The target is the LPS export ABC transporter protein LptC.

Target sequence: MKFSRLYDTKSIAAIYLVAMFFSCANNANEVKELFASKNLPIGVVKNFRHMYKDTEQVSSKLESSLMKDFSNREHPYNEFPEGIKIITYKNKGKDSVTITGDYALSYLKTQISEIKGHVVIVNHTDGTQLETDQLFWDETTNYFFSEKKFILTSETNTILGVGFESKQDLTEFLAKKMTGEVETIEE

Starting minibinder sequence: REHYIQFTPEDDGKDYTLLIKDGKKYVKISKNGEEAEFVPFEDLSEELKEKAASVFAFYIYEQ

The two are predicted to dock like this:
């Protein structure tokens, strides 16, 4: 099927973005369209690491043994089929949060990530730990949410429930349905 | 603001690092932990440009 919309100027912003993204020859554009139509990644890499540094300090690190690049899709994303480890930092590196999971999708334009399979989040400042089967992370608002069951462990108690929202450091934690609580001090 | 993206392509075993700093893109390619230097993306050979573009496409073109 011929994609005639590439010659249509009615979607000016999309056309400009495509032109800026593909400043190369038509051959590069044709290859990208082919891979997208077959639902194939345009790159597969091992030992993927992404470090983001704000001014003078590392603010996040992402590591994975395998990454598949689907940035050729209309809604571009990266897939991490062998798992992911993310560390975020605050307070000049004194405060950190670690996220691990068995599988992830990271949507590049919306900055929403889905992490699933033995998801563990640890706030290393206070030792709070969240365990769940699935995590959604909105990186633009620094927010976590899910509809899955969870276990939240702190120094004073352990909370079990189904569904949650919180900030990405696990503060302002809201359990949608709490199903159990165990205090650690009288145990 | 700086981005460092590192990977090892399945087919050549070399470590590729993309540094994005102040809107400029630099690539470093090293083998077995050997020392290497960052080279502006535009100064890479056409072969290396194609390799970097095949993996870094979003970061090279969209930032």
């Amino acid at each position: 099927m011929k994609f005639s919309r590439l010659y249509d100027t009615k979607s000016i912003a999309a056309i400009y973005l495509v032109a800026m993204f593909f400043s190369c020859a038509n051959n590069a554009n044709e290859v990208k369209e082919l891979f997208a139509s077959k639902n194939l990644p345009i790159g597969v890499v091992k030992n993927f690491r992404h470090m983001y540094k704000d001014t003078e300090q590392v603010s996040s690190k992402l590591e994975s043994s395998l990454m598949k690049d689907f940035s050729n899709r209309e809604h571009p994303y990266n897939e991490f089929p062998e798992g992911i480890k993310i560390i975020t930092y605050k307070n000049k590196g004194k405060d950190s949060v670690t996220i691990t999971g068995d599988y992830a999708l990271s949507y590049l334009k919306t900055q929403i990530s889905e992490i699933k399979g033995h998801v563990v989040i640890v706030n290393h400042t206070d030792g709070t730990q969240l365990e769940t089967d699935q995590l959604f992370w909105d990186e633009t608002t620094n927010y976590f949410f899910s509809e899955k069951k969870f276990i939240l462990t702190s120094e004073t108690n352990t909370i079990l429930g189904v569904g949650f929202e919180s900030k990405q450091d696990l503060t302002e934690f809201l359990a949608k349905k709490m199903t159990g609580e165990v205090e650690t001090i009288e145990e | 603001r700086e981005h460092y993206i590192q990977f090892t392509p399945e087919d050549d075993g070399k470590d590729y690092t993309l540094l994005i700093k102040d809107g400029k893109k630099y690539v470093k390619i090293s083998k077995n932990g050997e020392e290497a230097e960052f080279v502006p993306f535009e100064d890479l050979s056409e072969e290396l440009k194609e390799k970097a573009a095949s993996v870094f496409a979003f970061y090279i073109y969209e930032q």

Every structure and binding outcome here was computed rather than measured.

In round 1, the R1W/E2F/F7Y variant was predicted to perform worse than the starting design, which served as the template (the best design so far). Binder R1 had hydrogen-bonded to target Y52 and formed a salt bridge with target D54, while binder E2 had lain against target K53 and binder F7 against target V45 and F48. Tryptophan cannot supply that salt bridge, but the variant could not be placed reliably, and no single mutation could be blamed.

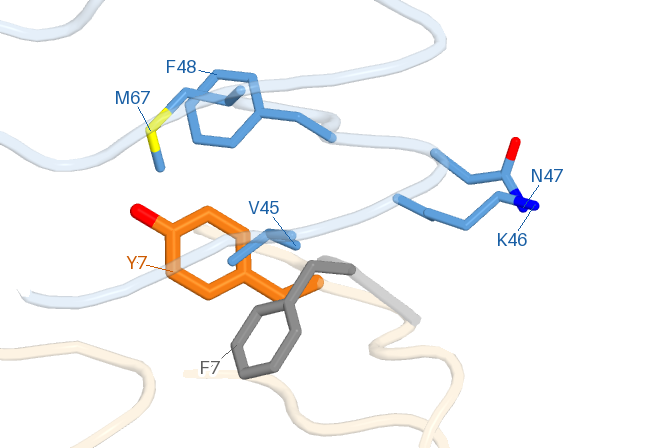
F7Y, with the old side chain in gray, the new one in orange, and target residues including V45 and F48 in blue. Dashes in these pictures mark polar contacts in a single prediction; the discussion ignores those that don't recur across predictions.

Round 2 evaluated I5H/V55R, which hurt predicted binding. I5, in the binder's first strand, had packed against target F48 and H50, and V55, in its helix, against target V45. Polar or charged replacements probably suited these largely nonpolar contacts poorly, although no dependable complex emerged to show it.

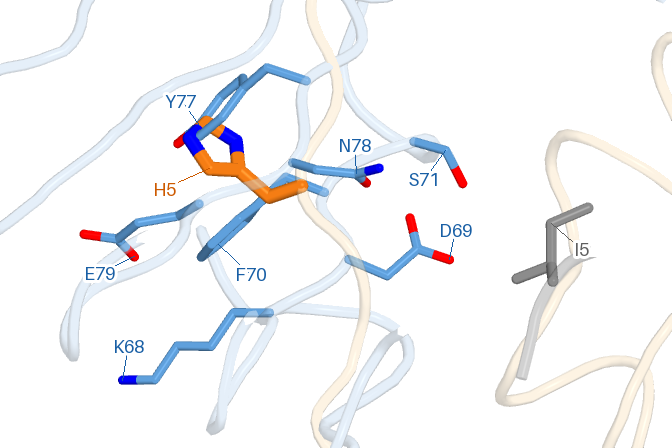
I5H, laid onto the template's pose, with target residues including D69, F70 and N78.

In round 3, Q6R/Y59E compromised the expected affinity. Binder Q6 had paired backbone to backbone with target R49, and binder Y59 had rested on target H50. The new arrangement was uncertain. Arginine may have been repelled by R49, or the loss of the aromatic ring may have left the helix less well supported.

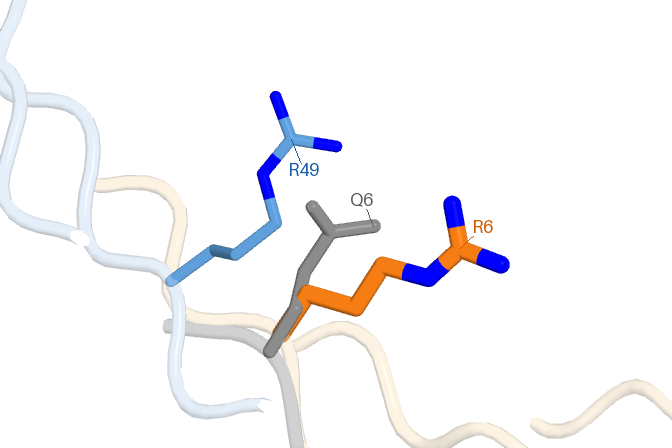
Q6R beside target R49.

The E2Q variant of round 4 was modelled as a worse binder than the template. Binder E2 had made a backbone hydrogen bond with target K53 and packed against it. Glutamine has nearly the same shape but no charge, so a lost attraction to the lysine was a plausible cause, though no salt bridge had been seen there.

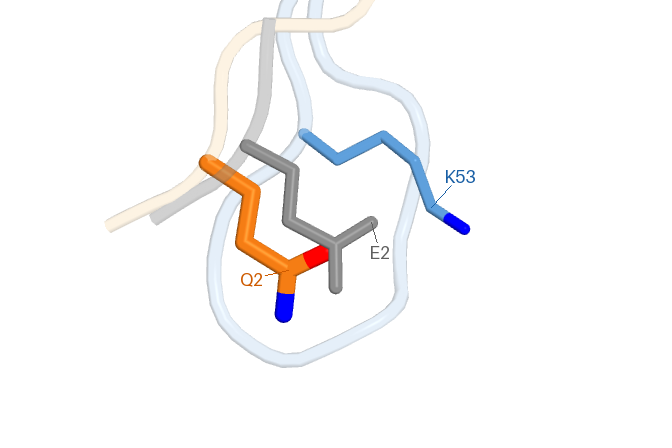
E2Q beside target K53.

With F7V/T8K in place in round 5, the target was predicted to be engaged less well than by the template. Binder F7 had contacted target V45 and F48, and binder T8 had paired with the backbone of target K46 and leaned on that residue. A lysine beside a lysine could have been unfavorable, but its effect could not be separated from that of the valine.

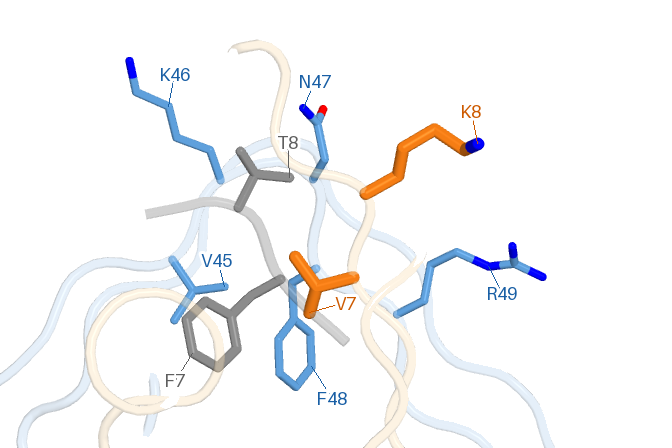
F7V/T8K with target V45 through R49.

In round 6, the T8Q variant was predicted to associate less readily than the template. Glutamine could in principle have kept the backbone bond to target K46, yet the variant had no well-defined placement. Threonine's branched side chain favors an extended strand, which may have helped hold that pairing.

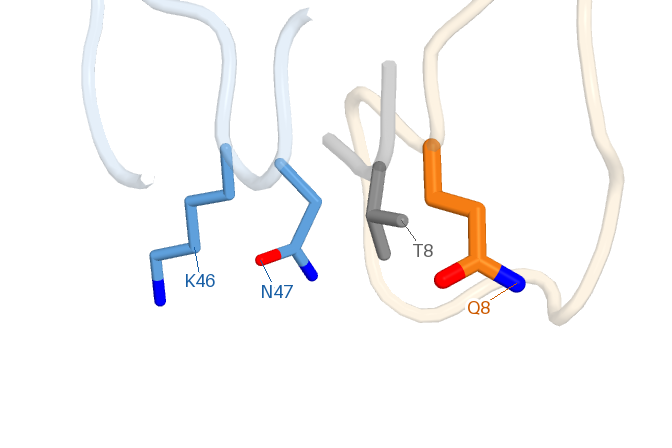
T8Q with target K46 and N47.

In round 7, F7R/Y61L performed worse than the template in the prediction. Binder Y61 had made no consistent contact with the target, whereas position 7 faced target V45 and F48. A charge against that hydrophobic pair was the likelier problem, although an indirect effect of the helix mutation remained possible.

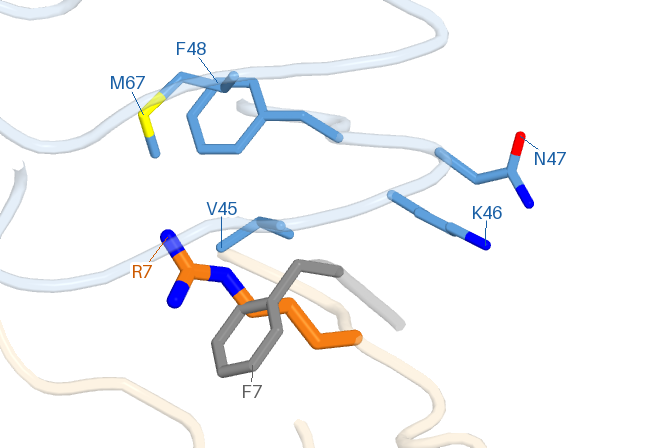
F7R with target residues including V45, F48 and M67.

Round 8 tested R1K/F7Q, which weakened computed binding. Lysine kept the charge that binder R1 had offered target D54, though with different hydrogen-bonding geometry. Glutamine put a polar amide at the position facing target V45 and F48. Without a trustworthy model of the complex, either could have been responsible.

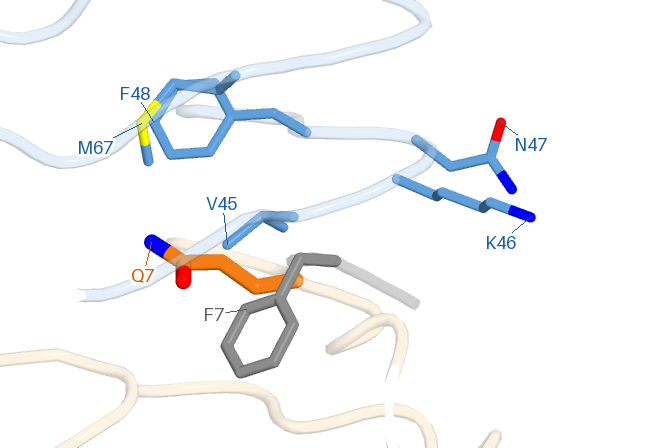
F7Q with target residues including V45, F48 and M67.

Predicted affinity fell with F58S in round 9. F58, on the binder's helix, had packed against L108 in a target loop. Serine offers far less nonpolar surface, and in this sequence no reliable arrangement appeared in which it made up the difference.

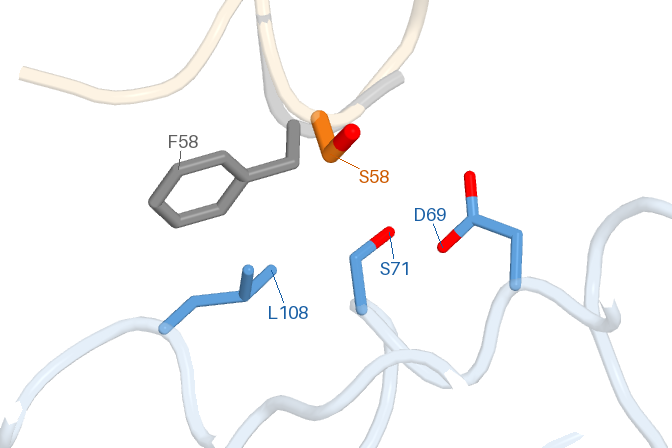
F58S with target D69, S71 and L108.

In round 10, F7Y alone looked like a worse binder than the template in the modelling. This isolated one mutation from round 1. Its only addition was a hydroxyl, which may have been hard to accommodate near target V45 and F48, though the geometry was unresolved. The starting design remained the template.

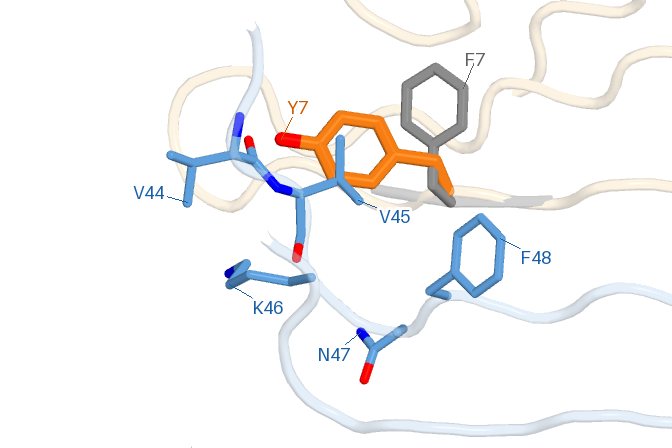
F7Y, laid onto the template's pose, with target V44 through F48.

With Y4W/Q6E/E62Y in round 11, the target was predicted to be engaged far better than by the template. Binder W4 kept the backbone bond and packing with target M51, and binder E6 kept the backbone bond with target R49. Binder E62 had only grazed target K109, and Y62 found no stable partner. Elsewhere, binder H3 gained packing against target H50.

The larger indole may have covered the methionine better, and glutamate may have complemented the arginine's charge. However, the contacts changed too little to explain so large a gain, and no mutation was isolated. All three were carried forward into the new template.

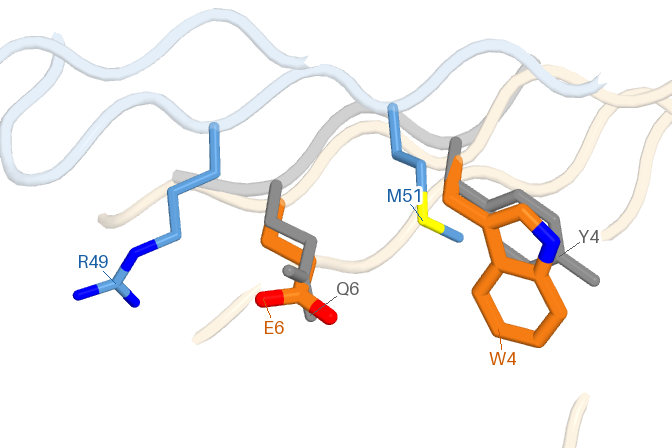
Y4W/Q6E with target R49 and M51.

In round 12, the H3N/E6L/E10R variant was expected to associate far less readily than this template. Binder H3 had hydrogen-bonded to target H50 and packed against both H50 and Y52. Binder E6 and E10 had paired with the backbones of target R49 and V44, respectively. The variant gave no credible placement. It had lost a ring and two negative charges, and gained a positive one, which probably suited a target strand bearing K46 and R49 poorly.

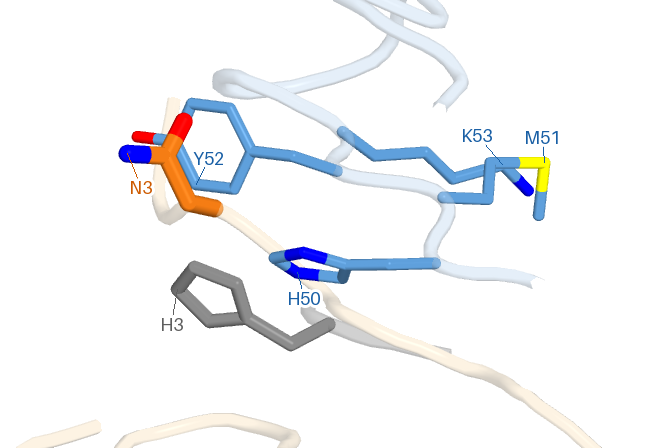
H3N, laid onto the template's pose, with target H50 through K53.

In round 13, I5T/F7W was computed to perform far worse than the template. Binder T5 still touched target F48 and traded packing against target H50 for a hydrogen bond. Binder W7 kept contact with target V45 but lost F48. The binder also shifted, giving up its R1 salt bridge to target D54, its T8 packing against target K46 and its E10 backbone bond to target V44. The bulky tryptophan may have displaced the strand, although threonine could have contributed. One new hydrogen bond evidently did not offset losses at both ends.

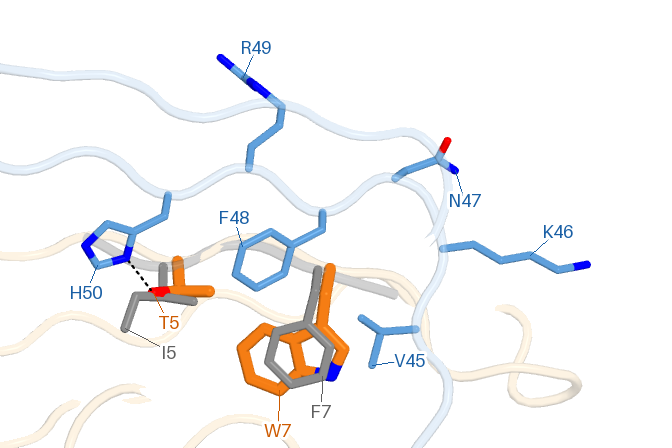
I5T/F7W with target V45 through H50.

Round 14 evaluated H3Y/F58W/Y59A, which greatly hurt predicted binding. Binder H3 and Y59 had both contacted target H50, with Y59 also reaching target F48, while binder F58 had lain against target L108. The mutations enlarged two rings and removed a third. Crowding and lost packing were both plausible, but the complex was too uncertain to distinguish them.

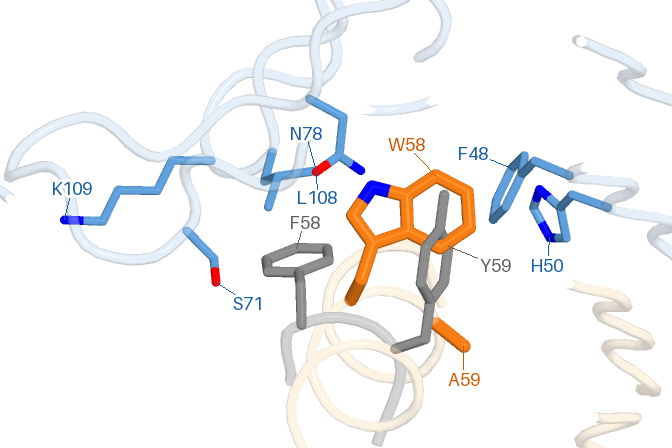
F58W/Y59A with target residues including F48, H50 and L108.

In round 15, R1G/F7A greatly improved the expected affinity. Binder G1 lost the salt bridge to target D54 and only brushed target Y52 through D54. Binder A7 retained contact with target V45 but no longer reached F48, while binder E6 gained packing against target R49.

These changes were mostly losses and did not readily explain the result. Perhaps a methyl group let the strand settle more comfortably than larger side chains, even valine, allowed. Alanine was never tested alone, however, so glycine may have mattered as much. Both mutations entered the template.

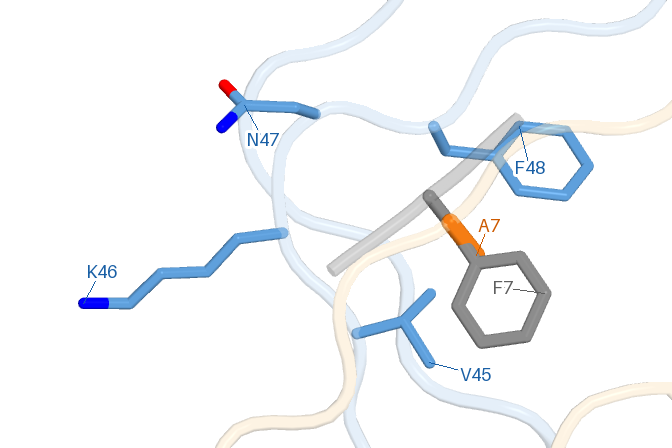
F7A with target V45 through F48.

In round 16, the F58S variant was modelled as a better binder than the template. Binder S58 kept contact with target L108, hydrogen-bonded to target D69 and N78, and made a further bond to D69 involving the backbone. Binder Y62 also gained packing against target P76. The small hydroxyl side chain apparently used polar partners that phenylalanine could not.

The same mutation had lowered predicted binding in round 9, so its effect depended on the rest of the sequence. The intervening mutations may have seated the helix within reach of those partners. F58S was carried forward.

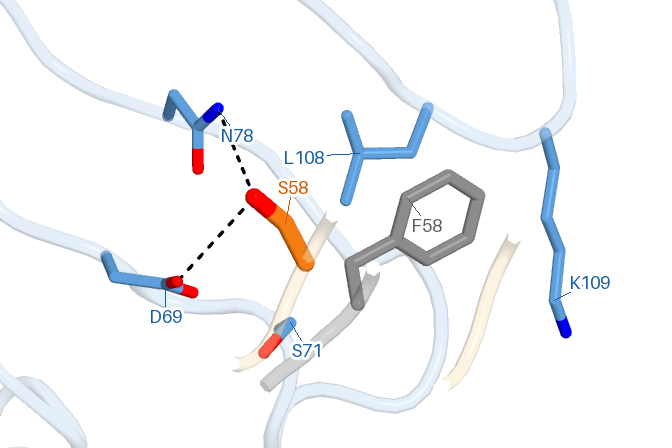
F58S with target residues including D69, N78 and L108.

With A7G/F56D/S58T in round 17, predicted engagement of the target was far worse than with the template, and the binder's position became unreliable. Glycine removed the methyl that had touched target V45 and made the strand more flexible. Binder F56 had only skimmed target D69, but aspartate there risked charge repulsion. Threonine kept a hydroxyl at position 58, yet its extra methyl could have disturbed the bonds to target D69 and N78. Their separate effects were unknown, and none was kept.

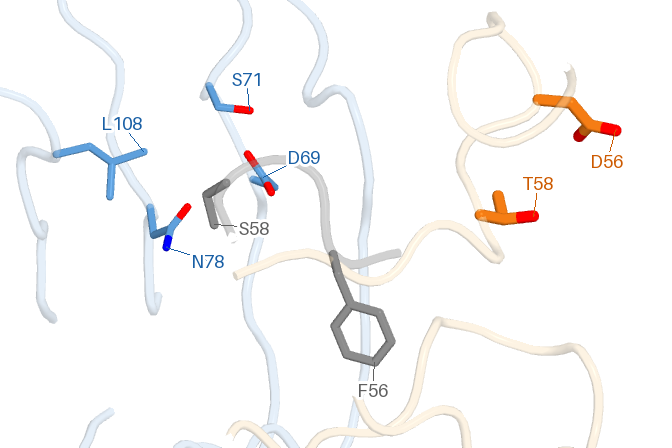
F56D/S58T, laid onto the template's pose, with target D69, S71, N78 and L108.

The best design overall was that of round 16. It carried R1G/Y4W/Q6E/F7A/F58S/E62Y and was predicted to bind far better than the start, with a confidently modelled interface.

Final sequence: GEHWIEATPEDDGKDYTLLIKDGKKYVKISKNGEEAEFVPFEDLSEELKEKAASVFASYIYYQ

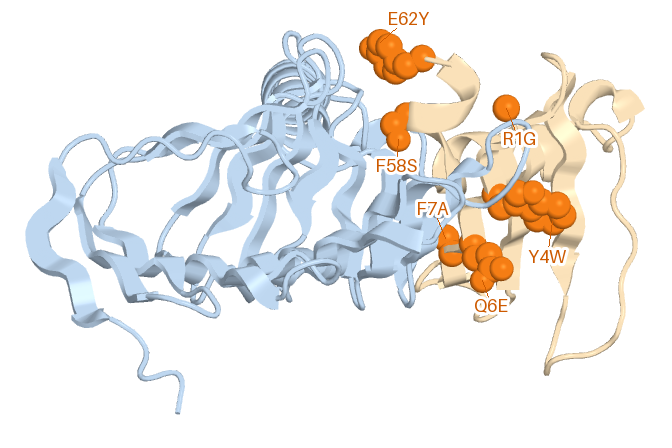
The whole final complex, with the target in pale blue, the binder in pale orange and side chains that differ from the start as orange spheres.

The predictions favored a binder that paired a strand with the target's own, through backbone bonds from binder E2, W4, E6, T8 and E10 to target K53, M51, R49, K46 and V44, respectively. Glutamates suited the basic residues along this edge, and binder E6 formed a salt bridge with target R49 in the final model. The preferred strand also had a large aromatic at position 4 against target M51, histidine at 3 against target H50 and Y52, isoleucine at 5 against target F48 and H50, alanine at 7 against target V45, and threonine at 8.

On the helix, the predictions favored A57 against target I42, Y59 against target F48 and H50, and serine at 58 for target D69 and N78, the last only once the other mutations were present. Just beyond the helix, binder Y62 covered target S71, P76 and L108.

Single mutations argued against glutamine at binder positions 2 and 8 and tyrosine at 7. Less directly, combined mutations argued against added positive charge along the pairing strand, tryptophan, glycine or polar residues at 7, polar replacements at 5 and 55, and removal of the ring at 59.